# Shaping a nanobody against a Bacillus AMP-binding enzyme

The target is an AMP-binding enzyme from Bacillus: QIKIRGYRVELGEVSNQLLEHKNVQQAVVIDQVDSNGKKFLCAYIVVDDEKVMGSIREYLAQKLPEYMIPQYFVKLEKLPLTPNGKIDRKVLPEPKLIEDDKSLN

Our starting nanobody, numbered sequentially like the target, is: QVQLQESGGGLVEAGGSLRLSCLGSGLSSEFNDTGWFRQAPGKEREFVASISSSGGSTNYADSVKGRFTISRDNAKNTVYLQMSSLKPEDTAVYYCAGLRYDNDIVWGQGTQVTVSS

Predicted complex (target, then binder):
Amino acid sequence: QIKIRGYRVELGEVSNQLLEHKNVQQAVVIDQVDSNGKKFLCAYIVVDDEKVMGSIREYLAQKLPEYMIPQYFVKLEKLPLTPNGKIDRKVLPEPKLIEDDKSLN
Amino acid sequence: QVQLQESGGGLVEAGGSLRLSCLGSGLSSEFNDTGWFRQAPGKEREFVASISSSGGSTNYADSVKGRFTISRDNAKNTVYLQMSSLKPEDTAVYYCAGLRYDNDIVWGQGTQVTVSS
Repeated sequence: QIKIRGYRVELGEVSNQLLEHKNVQQAVVIDQVDSNGKKFLCAYIVVDDEKVMGSIREYLAQKLPEYMIPQYFVKLEKLPLTPNGKIDRKVLPEPKLIEDDKSLN
Repeated sequence: QVQLQESGGGLVEAGGSLRLSCLGSGLSSEFNDTGWFRQAPGKEREFVASISSSGGSTNYADSVKGRFTISRDNAKNTVYLQMSSLKPEDTAVYYCAGLRYDNDIVWGQGTQVTVSS
């Protein structure tokens, strides 16, 4: 659990809602901190149709309150796993924050 | 291939206004975030403003806060930068950039804005 704008957010609840979408094959939601120290949510998802990426926020908005909806969605071909089958958060690509200058790659 | 096309640049007097447009097929379906950068002669490219596709969240560089407004029209696949109270130091090539859902950044070719005193 984490706090976003004063609300407790269970990250597993968000990822579970993503997994209920028929085109979402895998999902994990993590908290991130921007350059101003503000927390936000980032969802890493594997989809079987890339067009889902453009509608996934509206889908979640029908299911979850606004503060639980991730600000960023990152499409992956597969979620990285440790040898024992857990999501390997350390190898997830960091979301690029467009405001942080082009030099941040 | 997703491409971004800027338009709306030109010559404008100090204190004036200008609206830049960034058109890209798939802007709402392929990008987490879209923004504007600018580069004046001899300077590094610097951030101006950004808008998220997922929540309407906006961010601005301190130098443009209160003068520039970023917005989007998903039906037209367009992101706008409304610039007002323009100053000569706003003179630059303005670039549209998009952060794709695969975490890659796409850049437009740029549009020149020149503010005369």

Every structure and every change in binding here comes from computation, with nothing measured at the bench.

## The loops facing target Y72 and I98

We begin with N32→Y + N103→Y. In CDR1, N32 rests against target Y72 and F73 and hydrogen-bonds to the F73 backbone. In CDR3, N103 lies against target P95 and K96 and bonds to the backbone of E94 and K96. This candidate ranks worse than the start, which remains our baseline. No reliable pose emerges. Tyrosine is probably too long to reproduce asparagine's close backbone bonds, though we cannot separate the two mutations.

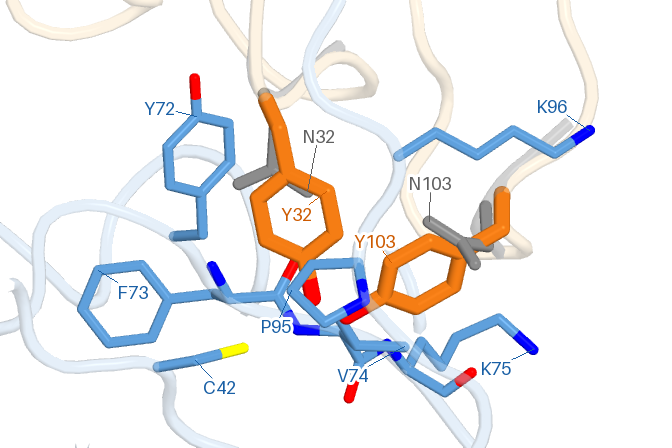
N32→Y + N103→Y is overlaid on the earlier pose, with old side chains gray, new ones orange, and target residues, including Y72, F73 and K96, blue. In every panel, a dashed line is a polar contact in that particular model; a bond that most other predictions lack is treated as absent in the text.

Next comes S29→T + A97→R. Binder S29 only grazes target M53 and G54, and A97 just reaches target I98. The predicted effect is negative, and the nanobody cannot be placed with confidence. Serine to threonine is a modest step, so we might suspect that the long, charged arginine fits poorly beside hydrophobic I98.

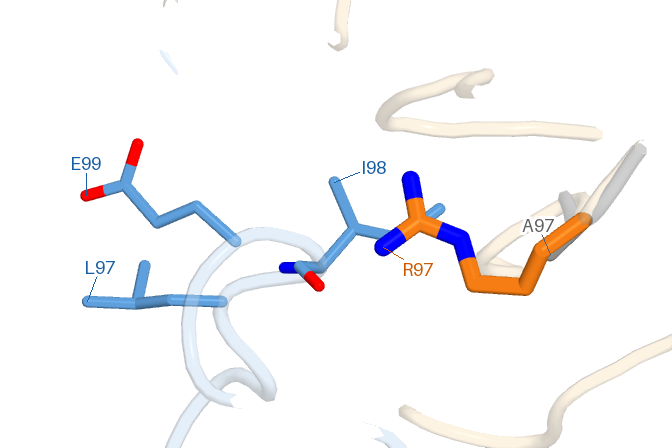
A97→R is overlaid on the earlier pose near target L97, I98 and E99.

Now take D33→F + N59→I. Binder D33 hydrogen-bonds to target Y72 and sits against Y72 and I98, while N59 brushes target E99. The pair ranks worse, with no dependable pose to inspect. Phenylalanine cannot make aspartate's hydrogen bond, a plausible cost, although the isoleucine may contribute too.

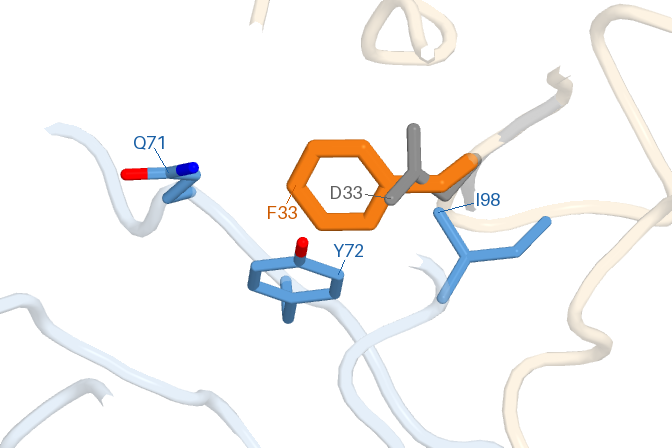
D33→F is overlaid on the earlier pose beside target Q71, Y72 and I98.

What about N59→F alone, replacing that same light touch on target E99? It ranks about level, and we keep the baseline. The pose shifts, and F59 meets target D34 and K96. Binder D33 and F37 pick up target L97, but D33 gives up its Y72 hydrogen bond and I98 contact, and binder F47 leaves E99. The gains and losses appear to cancel.

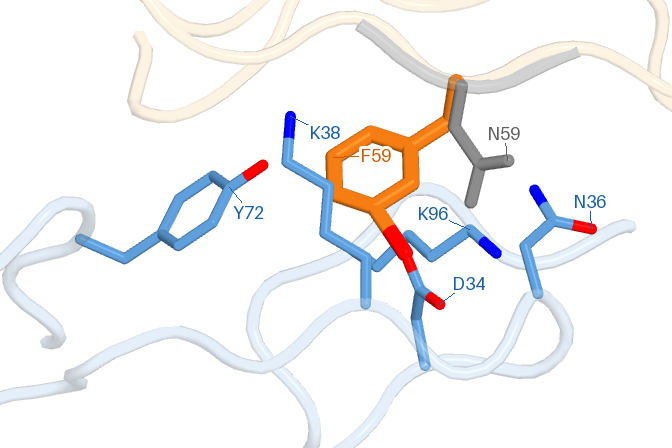
N59→F appears near target D34 and K96, with the old binder overlaid on the new pose.

Our next candidate is N32→Y + G55→D. Binder N32 holds the target's F73 backbone, whereas G55, in CDR2, has no stable partner. The predicted effect is negative, and the pose is uncertain. Both candidates containing Y32 have lost ground, which casts suspicion on it, but neither tests it alone.

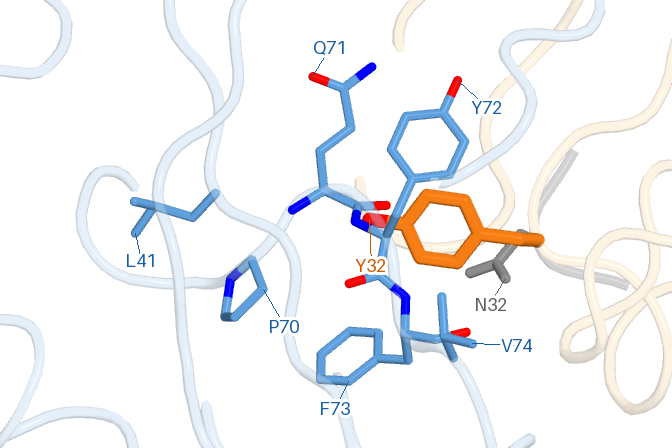
N32→Y is overlaid on the earlier pose among target Q71, Y72, F73 and V74.

## Around target M53, F73 and D34

Consider Y101→F in CDR3. The tyrosine lies against target M53 and F73, hydrogen-bonds to the M53 backbone, and pairs its own backbone with that of target K75. Removing the hydroxyl ranks better, giving us a new baseline. F101 keeps the ring contacts and the K75 bond, so the M53 bond looks dispensable. Elsewhere, some packing against target Y72 and K96 disappears, and the contacts do not explain the gain.

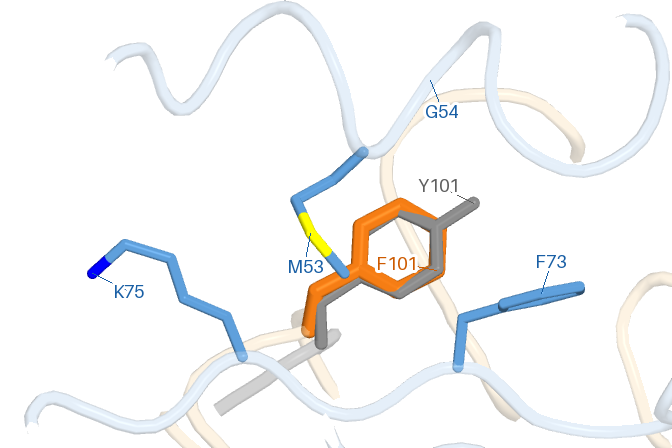
Y101→F is shown with target M53, G54, F73 and K75.

To that we add S29→R + S57→R. Both serines make only glancing contact, S29 with target G54, and S57 with target Q71, Y72 and K96. The predicted effect is positive, and both arginines carry forward. R29 settles against G54. Binder R57 forms a salt bridge with target D34 and a hydrogen bond to Y72, against which binder D33 packs again. Longer side chains probably span gaps that serine cannot, though the credit belongs to the pair.

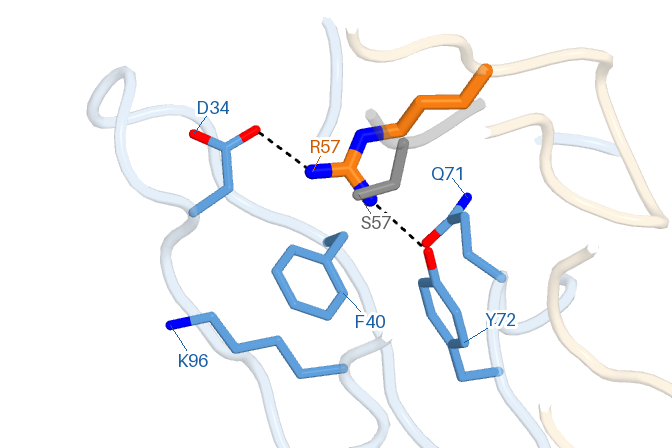
S57→R is shown with target D34, F40, Q71 and Y72.

Then we have S54→P + F101→P. Binder S54 hydrogen-bonds to the target's R57 and Q71 backbone, and F101 covers target M53 and F73. This ranks far worse. In a shifted pose, P54 meets target F40 and Y72, while P101 retains F73 and the K75 bond but loses M53. Binder D33 also leaves Y72. The prolines remove a hydroxyl and an aromatic ring, and may also bend their loops unfavorably.

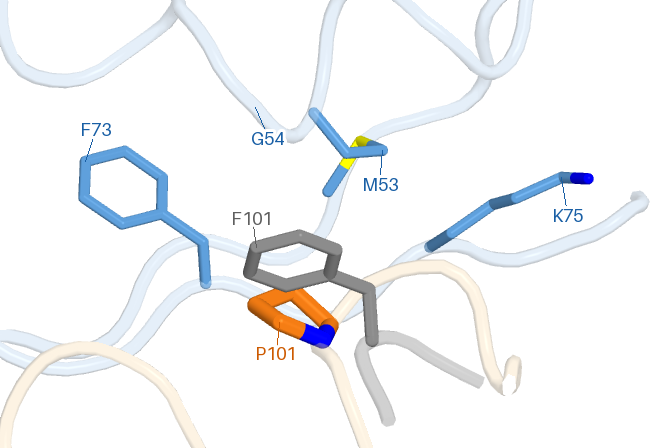
F101→P is shown beside target M53, F73 and K75.

## Along target P95 to I98, and back to M53

Now for G35→F. This binder glycine, at the end of CDR1, just grazes target L97. The predicted effect is strongly negative, and no trustworthy pose results. A light contact need not mean spare room: glycine may be what lets the target chain lie so close.

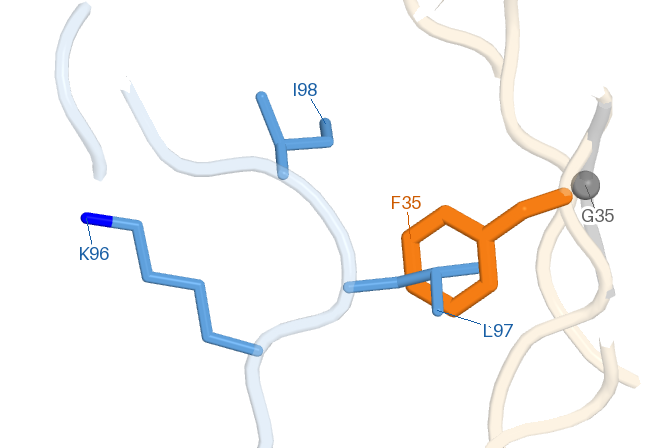
G35→F is overlaid on the earlier pose near target K96, L97 and I98.

With G35→A + L99→M, we revisit that glycine beside target L97 and replace a leucine resting on target P95 and K96. The candidate ranks far worse. Both new residues touch target I98, and M99 keeps K96, but the pose moves. Binder D33 approaches the like charge of target E99, and binder N103 loses its bond to target E94. Even a methyl at position 35 may crowd the interface, though methionine could also be responsible.

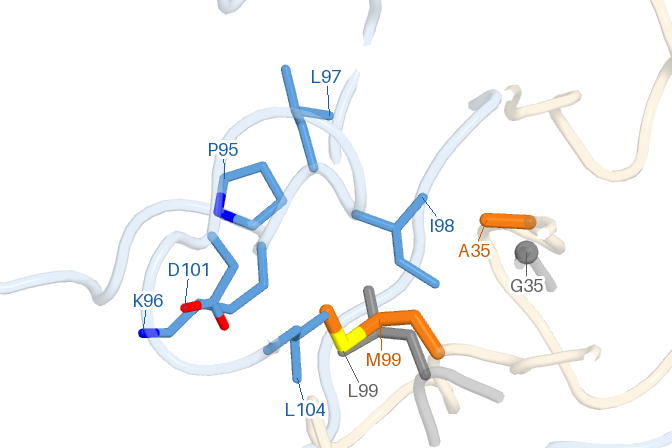
G35→A + L99→M is shown along target P95, K96, L97 and I98.

Next is N59→L + F101→L. Binder N59 now has no lasting contact, while F101 lies on target M53 and F73 and bonds to K75. We see a large negative predicted effect and no reliable placement. Since position 59 tolerated phenylalanine earlier, losing the flat ring at 101 is the likelier cause, but that remains an inference.

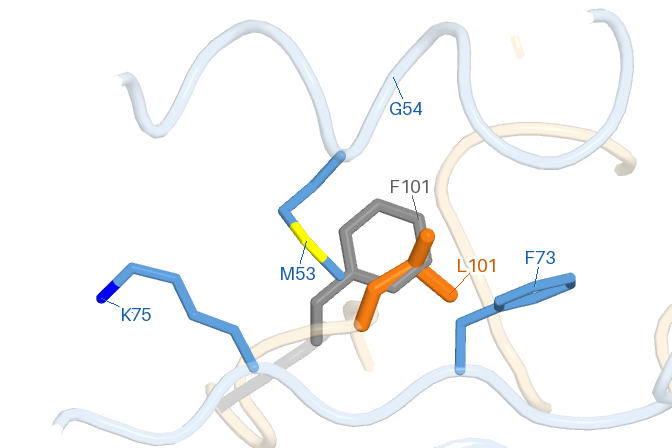
F101→L is shown with target M53, G54, F73 and K75.

## Target R57 and the stretch from Q71 to F73

S53→Q changes a CDR2 serine with no regular partner on the target. It ranks better and joins the baseline. Q53 hydrogen-bonds to target R57, and binder F37 gains contact with target E99. Glutamine's extra length seems to bring a hydrogen-bond acceptor within reach of the arginine.

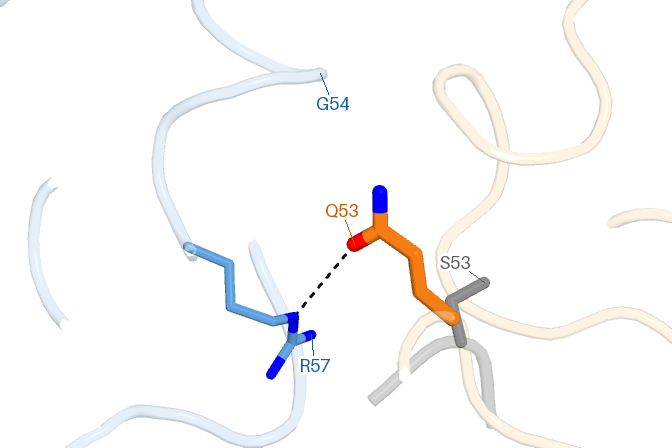
S53→Q is shown near target G54 and R57.

What happens with N32→D? The binder's asparagine touches target Y72 and bonds to the F73 backbone. The predicted effect is sharply negative, leaving no credible pose. Aspartate is nearly the same size, but it carries a charge and lacks the amide's hydrogen-bond donor. That suggests the position needs a compact, neutral donor, which fits the tyrosine candidates too.

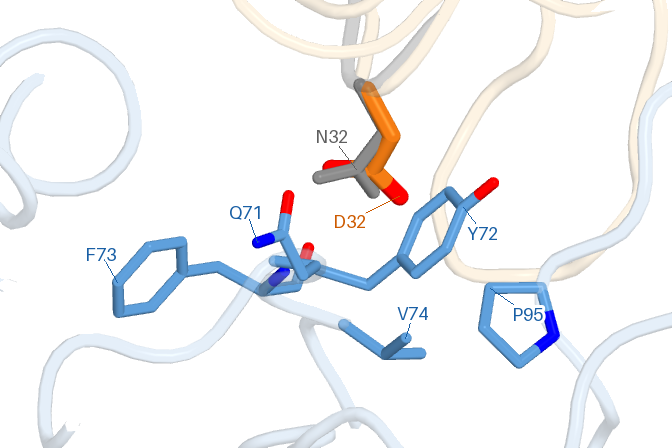
N32→D is overlaid on the earlier pose beside target Y72, F73 and V74.

We turn to E30→D + G56→S, at two binder positions without steady target contacts. Together they rank better, and both are kept. D30 only skims target G54, while S56 hydrogen-bonds to target Q71. That bond is the most visible explanation, although neither mutation is tested separately.

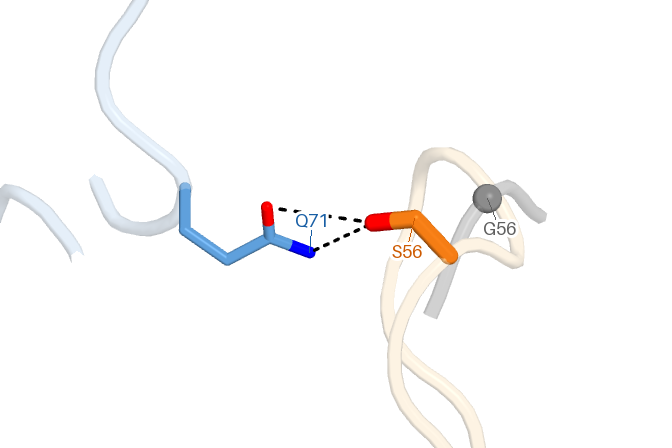
G56→S is shown beside target Q71.

## CDR3 and CDR2 near the target's helix

R100→S replaces a CDR3 arginine that forms a salt bridge with target E50. Here the predicted effect is negative. Serine finds no stable partner, and although binder D102 gains a salt bridge to target K75, binder R57 loses its bond to target Y72. The new charge pair apparently does not repay those losses.

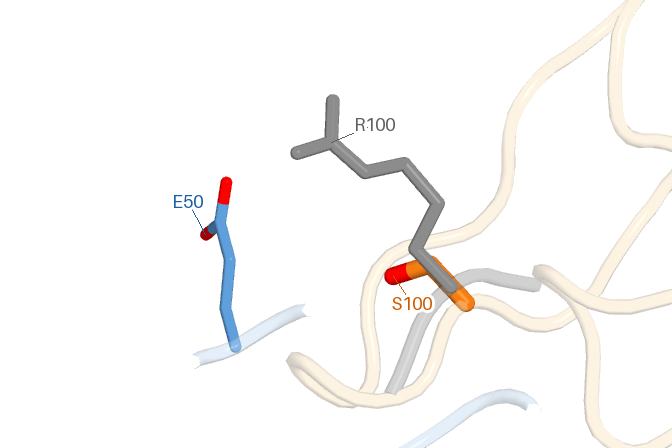
R100→S is shown beside target E50.

Now consider Q53→E, where the binder's glutamine hydrogen-bonds to target R57. This candidate ranks worse. E53 does form a salt bridge with that arginine, but its neighbors rearrange. Binder S56 loses its bond to target Q71, and binder R57 bonds to Q71 while giving up target F40 and the D34 salt bridge. An attractive local pairing seems to cost the wider CDR2 network.

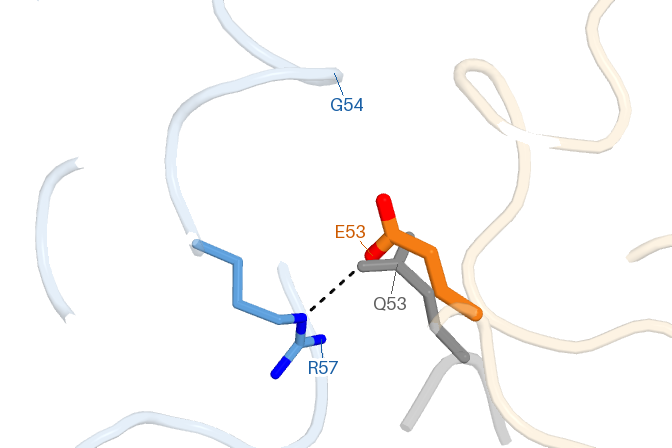
Q53→E is shown near target G54 and R57.

Take L99→V + F101→Y. Binder L99 lies along target P95, K96 and L97, and F101 sits on target M53 and F73. The predicted effect is positive, and both mutations enter the baseline. The pose shifts, with V99 against K96 and I98. Y101 keeps the ring contacts and K75 backbone bond without recovering its original bond to M53. Binder D33 gains packing and a backbone bond at I98, while binder F37 and I105 release L97. Because phenylalanine outranked tyrosine earlier, the smaller valine may be allowing a better fit, but the pair leaves that unproven.

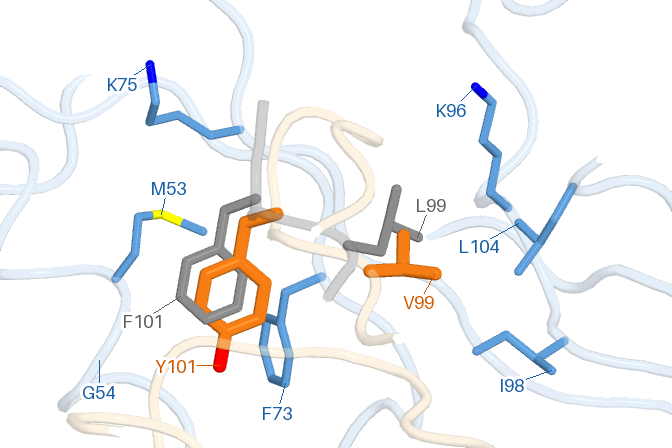
L99→V + F101→Y is shown with target M53, F73, K75, K96 and I98.

## The whole interface

That candidate is our best overall, and it ranks far better than the start. It carries S29→R + E30→D + S53→Q + G56→S + S57→R + L99→V, with position 101 back at tyrosine.

Its sequence is: QVQLQESGGGLVEAGGSLRLSCLGSGLSRDFNDTGWFRQAPGKEREFVASISQSGSRTNYADSVKGRFTISRDNAKNTVYLQMSSLKPEDTAVYYCAGVRYDNDIVWGQGTQVTVSS

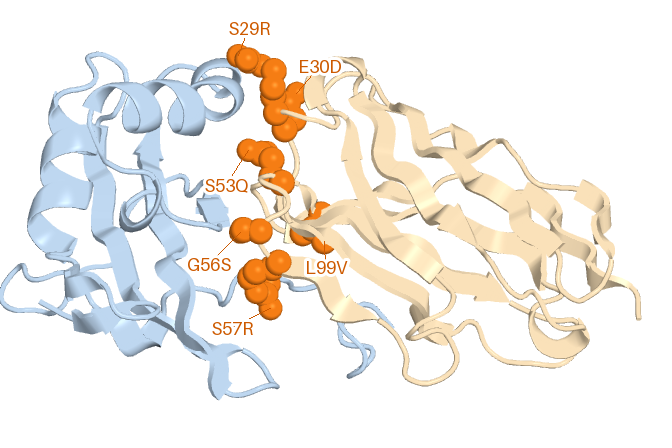
The final complex shows the target in pale blue and the binder in pale orange, with side chains that differ from the start as orange spheres.

So what does this target want? At the center, the predictions favor short polar side chains on the binder: N32 for the target's F73 backbone, D33 for Y72 and I98, and N103 for the E94 and K96 backbone. They favor an aromatic ring at binder 101, over target M53 and F73. Along target K96 to L104, the best model keeps glycine at 35 and valine at 99, with binder F37, F47, I105 and W107 supplying hydrophobic surface.

Around that center, the predictions favor polar side chains that reach a partner. Binder arginines 29, 57 and 100 find modelled salt bridges with target E58, D34 and E50, respectively, though the last is seen only in an earlier baseline. Neutral Q53 and S56 bond to target R57 and Q71.

The predictions disfavor a negative charge at binder 32 or 53, a bulky ring at 35, and trimming R100 to serine. With less certainty, because those mutations come in pairs, they also disfavor aromatics at 32, 33 or 103, arginine at 97, proline at 54, and giving up the aromatic ring at 101.